# Side-chain changes in an antibody Fv modelled against a RusA family endodeoxyribonuclease

The target was a RusA family crossover junction endodeoxyribonuclease from the Bacillus cereus group.

Target sequence: MVRHFVVPGRAQAKQRPRLYRGVAYTPQATKDYEAKMRNEYVEAYENEDPLQGDLTVTVRVYFNKKNHGDLDNYVKTLDGLNKVAWVDDKQIKEIHAFLVIDKTVEERMEITISPLQ

Starting Fv, with heavy (HC) and light (LC) chains each numbered sequentially: VH: DVQLQESGPSLVKPSQTLSLTCSVTGDSLGAPFFSWIRKFPGNRLEYMGYVIINGYTAYNPSLKSRISITRDTSKNQYYLDLNSVTTEDTATYYCANDDDYYWGQGTLVTVSA VL: DIVLTQSPATLSVTPGNSVSLSCRASQSISKNLHWYQQKSHESPRLLIKYGSILDSGIPSRFRGRGRGTRFRLSINSVETEDFGMYFCQQFRSDPSTFGGGTKLEIK

The predicted pose of the binder on its target:
């Protein structure tokens, strides 16, 4: 079964953990975006069990200006779906990711989760 | 700029296999889904099935084992085979690329004795 | 299968007036609904994604709203090129299904 959902609004690139007095921490913007993604998925697939078996994930990240970050850092936000959309991140065997830059689009991330054959 | 074009016979006899080709031109790299949809007389649309870039297929249960959707990535072509057709399979058949949601122009297929 | 019921079946309007089209799902589909326009002798054209997201290049007079089981497509100040068929499609559950359509015609 293929699952589709959208995270509205400008995507937040996953930031590296930062150090403060030798203690690593994850910036709040990264935590907030991953929580937003999780909430959108849960709303779309409420009462569905996490997907089993090997998976493909397709990600389209939409921007209406060229001031975006690197695509791979947006892809890393999928970590927020671990143990929610799938049982374990190791199930993800393929990722297909695209940046779409178009002045007429609403900024968002579109995510599709498919079985691997 | 992506273009989709359906091709195949416009007339098929009952009990035969309907075979259509969707040819894709332009920049469609990484398109995750290619779909076949048909429109019956009276404007009813039916989603027939899809194939995704990794080769996974899913079919409308109403078509069960009669349908096969395949691809040839070297030719950038997608195929529909519908077995054992009846006059109720008369429709305009569309292929679609769901990453851009472009549809081909459609091809009318009539099933008649 | 999830049934989508579109209403009205036909909607007659004078250009310049605004209209609203309804699509109701037999069970919740969250936001997983697209709207399409199909003019005579043309293929369907995507207008609205995920219930409310305007597709690239679609005029801002088109607006989608709704979630769950109730969705609406609004056209503010209908133009002559807007006449034709409008379909909703759900993609929350396989098989994906379409509504029966609303014909928008000149009054």
């Amino acid at each position: 079964m293929v699952r589709h959902f959208v995270v509205p609004g400008r995507a937040q690139a996953k930031q590296r953990p930062r150090l403060y007095r030798g203690v690593a921490y994850t910036p709040q913007a990264t935590k907030d975006y991953e929580a937003k993604m999780r909430n959108e998925y849960v709303e779309a697939y409420e009462n569905e069990d996490p997907l089993q078996g090997d998976l493909t994930v397709t990600v389209r990240v939409y921007f209406n200006k060229k001031n975006h970050g690197d695509l791979d850092n947006y892809v890393k936000t999928l970590d927020g779906l671990n143990k929610v959309a799938w049982v374990d991140d190791k199930q993800i065997k393929e990722i297909h990711a695209f940046l779409v830059i178009d002045k007429t689009v609403e900024e968002r991330m579109e995510i599709t989760i498919s079985p691997l054959q | 700029d992506v273009q989709l074009q359906e091709s195949g016979p416009s007339l098929v006899k009952p009990s035969q296999t309907l075979s259509l080709t969707c040819s894709v031109t332009g920049d469609s790299l990484g398109a995750p889904f290619f779909s076949w949809i048909r429109k019956f007389p009276g404007n009813r649309l039916e989603y027939m099935g899809y194939v995704i870039i990794n080769g996974y297929t899913a079919y409308n249960p109403s078509l069960k084992s009669r349908i096969s959707i395949t691809r040839d990535t070297s030719k950038n072509q997608y195929y529909l085979d519908l077995n054992s057709v009846t006059t109720e399979d008369t429709a305009t058949y569309y292929c679609a690329n769901d990453d851009d949601y472009y549809w081909g122009q459609g091809t009318l297929v009539t099933v008649s004795a | 299968d999830i049934v989508l019921t579109q209403s009205p079946a036909t909607l007659s309007v004078t250009p310049g007036n605004s209209v609203s089209l309804s699509c109701r799902a037999s069970q919740s589909i969250s936001k997983n609904l697209h709207w399409y326009q199909q003019k005579s002798h043309e293929s369907p054209r995507l207008l609205i994604k995920y219930g409310s997201i305007l597709d690239s290049g679609i005029p801002s007079r088109f607006r989608g709203r709704g979630r769950g089981t109730r969705f609406r497509l609004s056209i503010n100040s209908v133009e002559t090129e807007d006449f034709g068929m409008y379909f909703c499609q759900q993609f929350r559950s396989d098989p994906s299904t379409f509504g029966g359509g609303t014909k928008l015609e000149i009054k």

All structures and binding effects described here were predicted by computation, and none was measured in a laboratory.

## Round 1: LC I53Q

LC I53Q, in CDR-L2, was predicted to bind far worse than the starting design. The isoleucine had rested against target V6, E106 and R108, whereas the glutamine variant could not be placed reliably on the target. A polar amide may be a poor partner for valine and the aliphatic stems of the charged residues. The change was discarded.

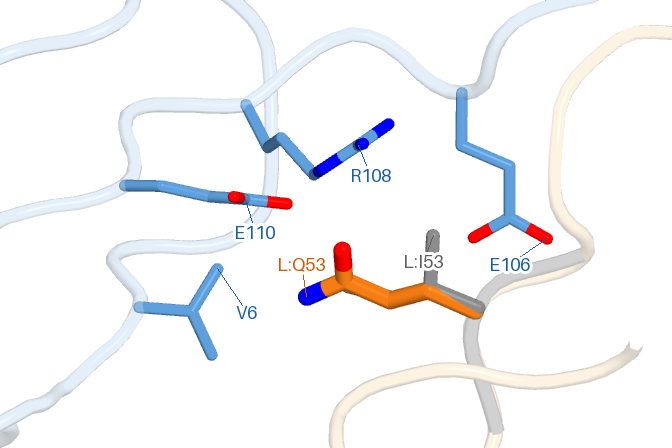
LC I53Q overlaid on the earlier design's pose, with the old side chain in gray, the new one in orange, and target V6, E106, R108 and E110 in blue. The close-ups each come from a single predicted structure, whose polar contacts are dashed; the description keeps to bonds found in a majority of the models.

## Round 2: LC S30R and LC N32D

Together, the CDR-L1 changes LC S30R and LC N32D severely underperformed the starting design in silico. LC S30 had touched target A44, and LC N32 had hydrogen-bonded to the backbone of target H4. No dependable binding mode emerged for the variant. Aspartate lacks asparagine's hydrogen-bond donor, and arginine may have crowded the space beside A44, but the effects could not be separated. Neither change was kept.

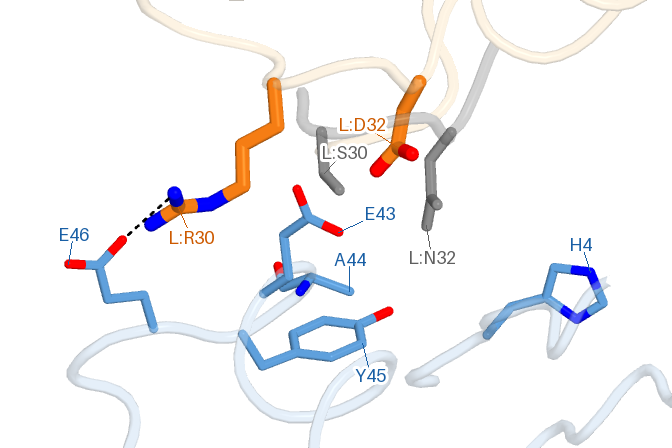
LC S30R and LC N32D with target H4, E43, A44, Y45 and E46.

## Round 3: HC F33Y

HC F33Y, in CDR-H1, was predicted to be tolerated, faring about as well as the starting design. Phenylalanine had lain against target V2, H4 and T112, and tyrosine retained only the packing with H4. Elsewhere, LC K49 lost its hydrogen bond to target Y62. These losses had little apparent cost, which suggested that an aromatic ring against H4 might suffice here. With no gain, phenylalanine stayed.

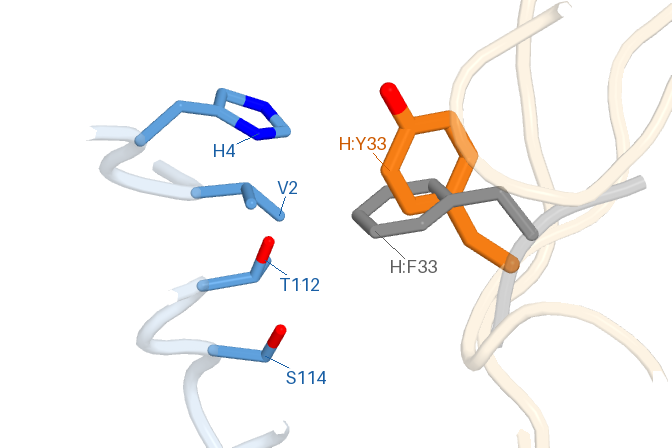
HC F33Y beside target V2, H4, T112 and S114.

## Round 4: LC D94Y

With LC D94Y in CDR-L3, the Fv was far less likely to bind than the starting design, by the model. The aspartate had only grazed target M1, so lost contacts did little to explain the result. The bulky ring may have been hard to fit beside the target's N-terminus, although the modelled complex was too uncertain to show this. The change was dropped.

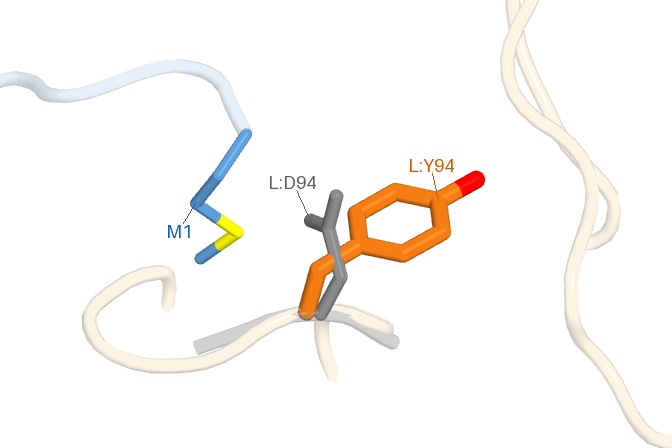
LC D94Y superimposed on the earlier design's pose, next to target M1.

## Round 5: HC N54D

The CDR-H2 change HC N54D was predicted to be highly damaging to the starting design. The asparagine had hydrogen-bonded to target T56 and the backbone of P115 while leaning on L116. The variant had no trustworthy placement. A proline backbone offers only an acceptor, so replacing the amide with a carboxylate probably removed a needed donor. Asparagine was retained.

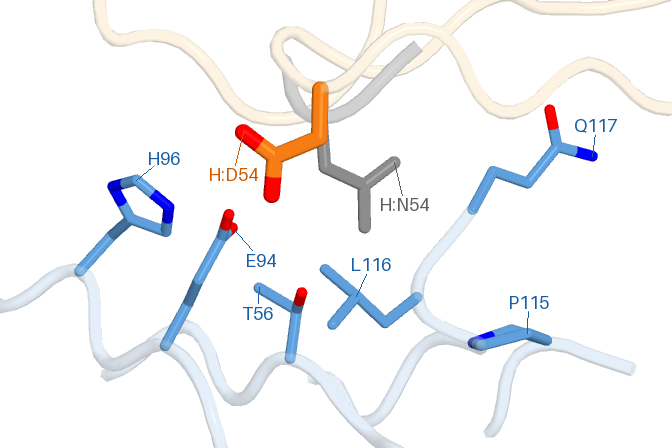
HC N54D overlaid on the earlier design's pose, among target residues including T56, E94, P115 and L116.

## Round 6: LC R92D

LC R92D, in CDR-L3, underperformed the starting design by a wide margin in silico. Arginine had formed a salt bridge with target E48, packed against Y45 and hydrogen-bonded to the backbone of A44. The model found no convincing arrangement for the variant. A short, negative side chain would plausibly forfeit these interactions and repel E48. The change was rejected.

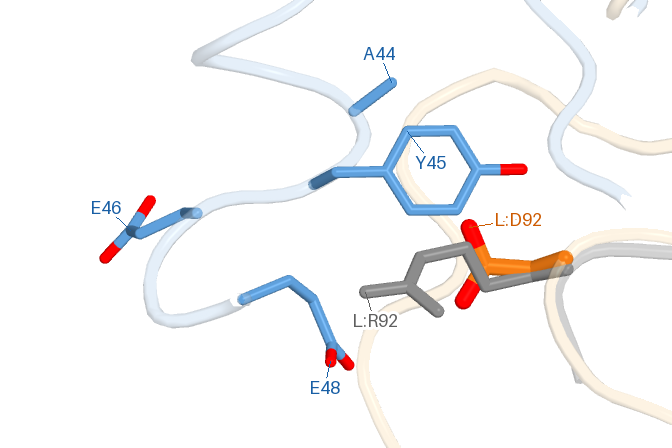
LC R92D laid onto the earlier design's pose, with target A44, Y45, E46 and E48.

## Round 7: LC S30D

An Fv carrying LC S30D was predicted to bind worse than the starting design. Like serine, the aspartate touched target A44, but it also brought a negative charge close to target E43. Framework residue LC R67 gained a salt bridge with target E40, yet repulsion from this acidic helix seemed to outweigh it. Serine remained.

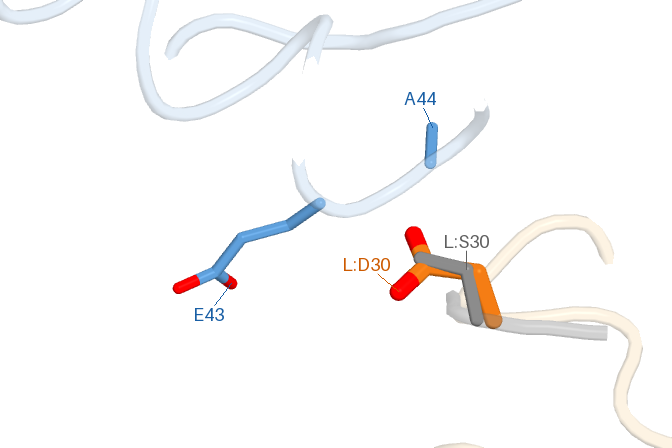
LC S30D next to target E43 and A44.

## Round 8: HC P32D

By the model, HC P32D in CDR-H1 made binding much less likely than for the starting design. Proline had sat against target T58, on a strand, and the variant's contacts could not be assigned with confidence. The cost of partly burying a carboxylate against the sheet was one possible cause. The change was not carried forward.

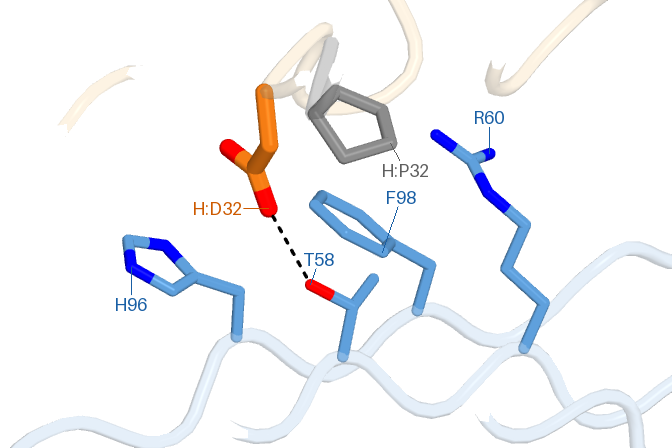
HC P32D with target T58, R60, H96 and F98.

## Round 9: LC I53D and LC L54R

Combining LC I53D and LC L54R in CDR-L2 gave far worse predicted binding than the starting design. LC I53 had covered target V6, E106 and R108, while LC L54 had merely brushed E106. No reliable complex was obtained. The resemblance to round 1 pointed to the loss of nonpolar packing at LC 53, although the new arginine could also have contributed. Both changes were discarded.

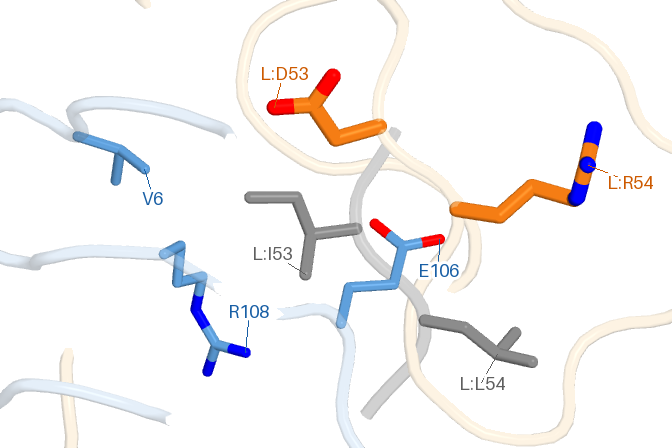
LC I53D and LC L54R near target V6, E106 and R108.

## Round 10: HC P32H

HC P32H outperformed the starting design in silico, giving a new best design so far. Histidine lay against target T58, as proline had. Elsewhere, HC Y56 gained a hydrogen bond to the backbone of target M1, and HC I53 lost its packing with target H96. The local contacts did not clearly explain the gain, which may have come from a small shift of the heavy-chain loops. Taken with round 8, the result suggested that a largely uncharged ring suited this site better than a carboxylate.

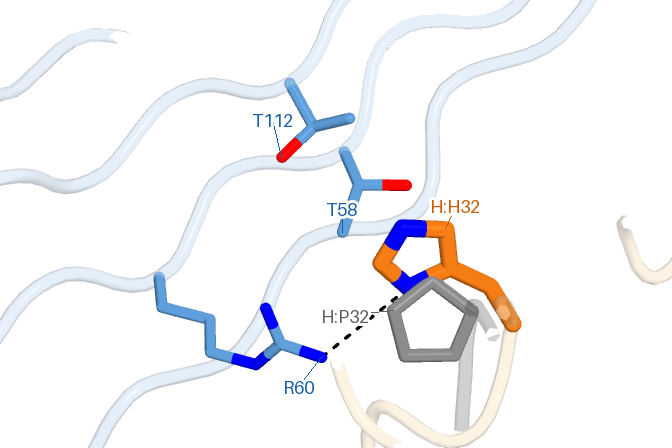
HC P32H beside target T58, R60 and T112.

## Round 11: HC D98V and LC F91L

The pairing of HC D98V in CDR-H3 with LC F91L in CDR-L3 was predicted to be damaging to the best design so far. HC D98 had formed a salt bridge with target R60, whereas valine made only glancing contact with target H4. LC F91 had packed against H4, but leucine scarcely reached H4 or Y45. Either the lost charge pair or the lost aromatic packing could have been responsible, and neither change was adopted.

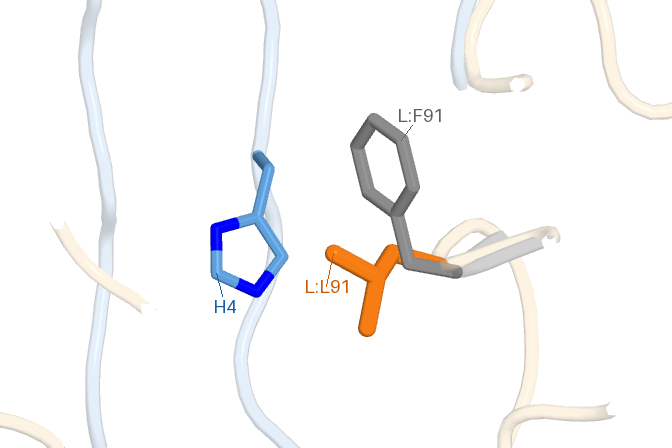
LC F91L with target H4.

## Round 12: HC Y56N

HC Y56N, in CDR-H2, left predicted binding about level with the best design so far. Tyrosine had hydrogen-bonded to the backbone of target M1, rested on P115 and bonded to Q117 through its own backbone. Asparagine instead hydrogen-bonded to the P115 backbone and lay against Q117. Meanwhile, HC H32 gained packing with target T56 and T112 and a hydrogen bond to S114. One set of interactions apparently compensated for the other, and tyrosine was kept.

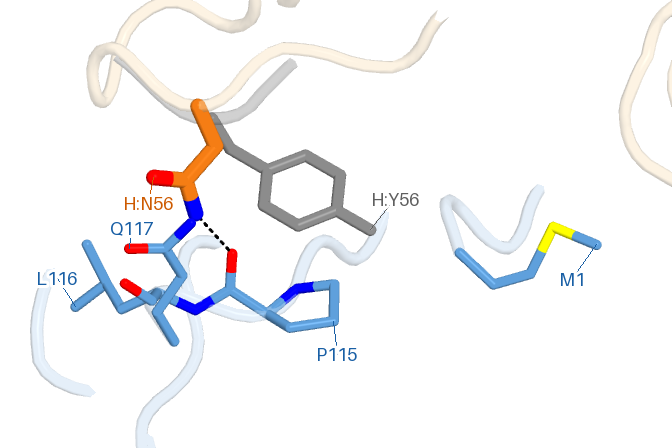
HC Y56N among target M1, P115, L116 and Q117.

## Round 13: LC L54I

In silico, LC L54I performed much like the best design so far. Both leucine and isoleucine only skimmed target E106, so exchanging these similar side chains at the rim of the interface probably altered little. Leucine stayed in place.

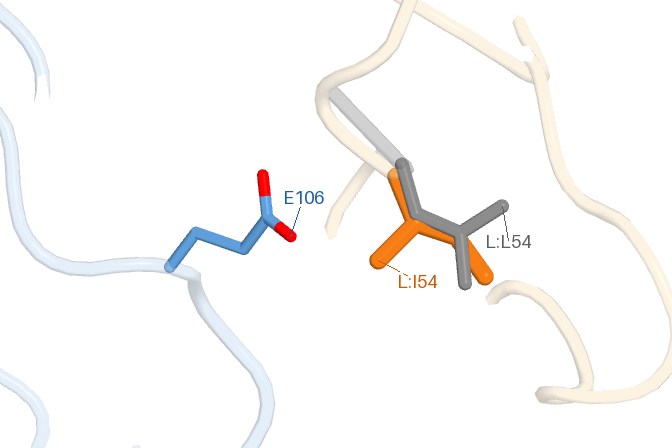
LC L54I near target E106.

## Round 14: LC D94E

LC D94E was predicted to be advantageous and joined HC P32H in the best design so far. Where aspartate had hardly reached target M1, glutamate packed against it and hydrogen-bonded to the backbone of V2. HC H32 also gained contact with target F98. The extra methylene probably let the same charge reach the N-terminal segment, without the rigid bulk of the tyrosine tried in round 4.

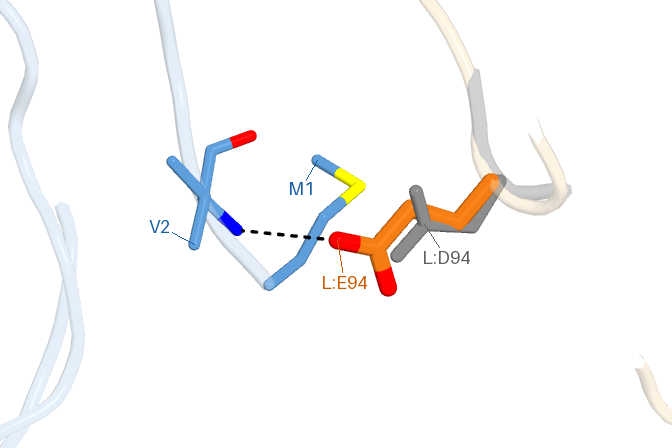
LC D94E beside target M1 and V2.

## Round 15: HC D99Q and LC K31R

With HC D99Q in CDR-H3 and LC K31R in CDR-L1, the Fv was predicted to bind better than the best design so far. HC Q99 lay along target R60 in place of the former salt bridge. LC R31 preserved lysine's salt bridge with target E40 and added packing against P8. Elsewhere, the LC L54 backbone gained a hydrogen bond to target E106, LC R92 gained packing with target A44, and HC H32 lost its contact with target F98. Arginine's reach may have helped, and the HC D98 salt bridge to R60 may have made a neighboring acid dispensable, but neither change was tested alone. Both were kept.

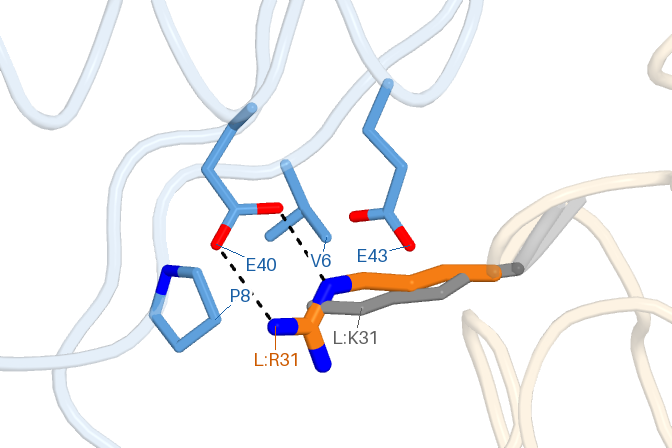
LC K31R with target V6, P8, E40 and E43.

## The design combining HC P32H, HC D99Q, LC K31R and LC D94E

The design from round 15 was the best overall and was predicted to bind far better than the starting Fv. In its confidently modelled complex, HC H32 lay against target H96 rather than T58, and LC E94 kept its packing with target M1 but not its hydrogen bond to V2.

Final sequence: VH: DVQLQESGPSLVKPSQTLSLTCSVTGDSLGAHFFSWIRKFPGNRLEYMGYVIINGYTAYNPSLKSRISITRDTSKNQYYLDLNSVTTEDTATYYCANDQDYYWGQGTLVTVSA VL: DIVLTQSPATLSVTPGNSVSLSCRASQSISRNLHWYQQKSHESPRLLIKYGSILDSGIPSRFRGRGRGTRFRLSINSVETEDFGMYFCQQFRSEPSTFGGGTKLEIK

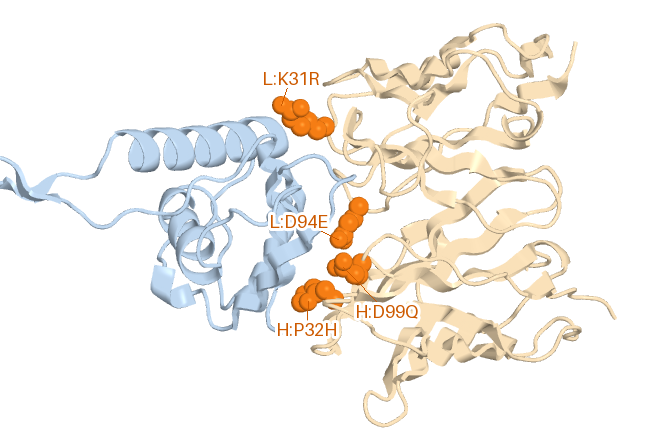
The whole final complex, with the target in pale blue, the Fv in pale orange and the side chains that differ from the start as orange spheres.

## What the predictions favored

Along the target's acidic stretch, the predictions favored long, positive side chains, with LC R31, R67 and R92 pairing with target E40, E43 and E48, respectively. On the target's strands they favored rings and nonpolar groups: HC F33, LC Y50 and LC F91 around H4, histidine at HC 32 near T58 and H96, and isoleucine at LC 53 against R108 and nearby E106. Exposed target backbone was best met by amides, with HC N54 at P115 and LC N32 at H4. A flexible glutamate at LC 94 suited target M1, while an acid at HC 98 and a neutral glutamine at HC 99 served target R60.

Single changes most clearly supported the choices at HC 32, HC 54, LC 53, LC 92 and LC 94, whereas the other roles were inferred mainly from paired changes or modelled contacts. HC 33, HC 56 and LC 54 each tolerated the alternative tried. The predictions argued against aspartate at LC 30, LC 92, HC 32 or HC 54, a polar side chain at LC 53, and a bulky aromatic ring at LC 94.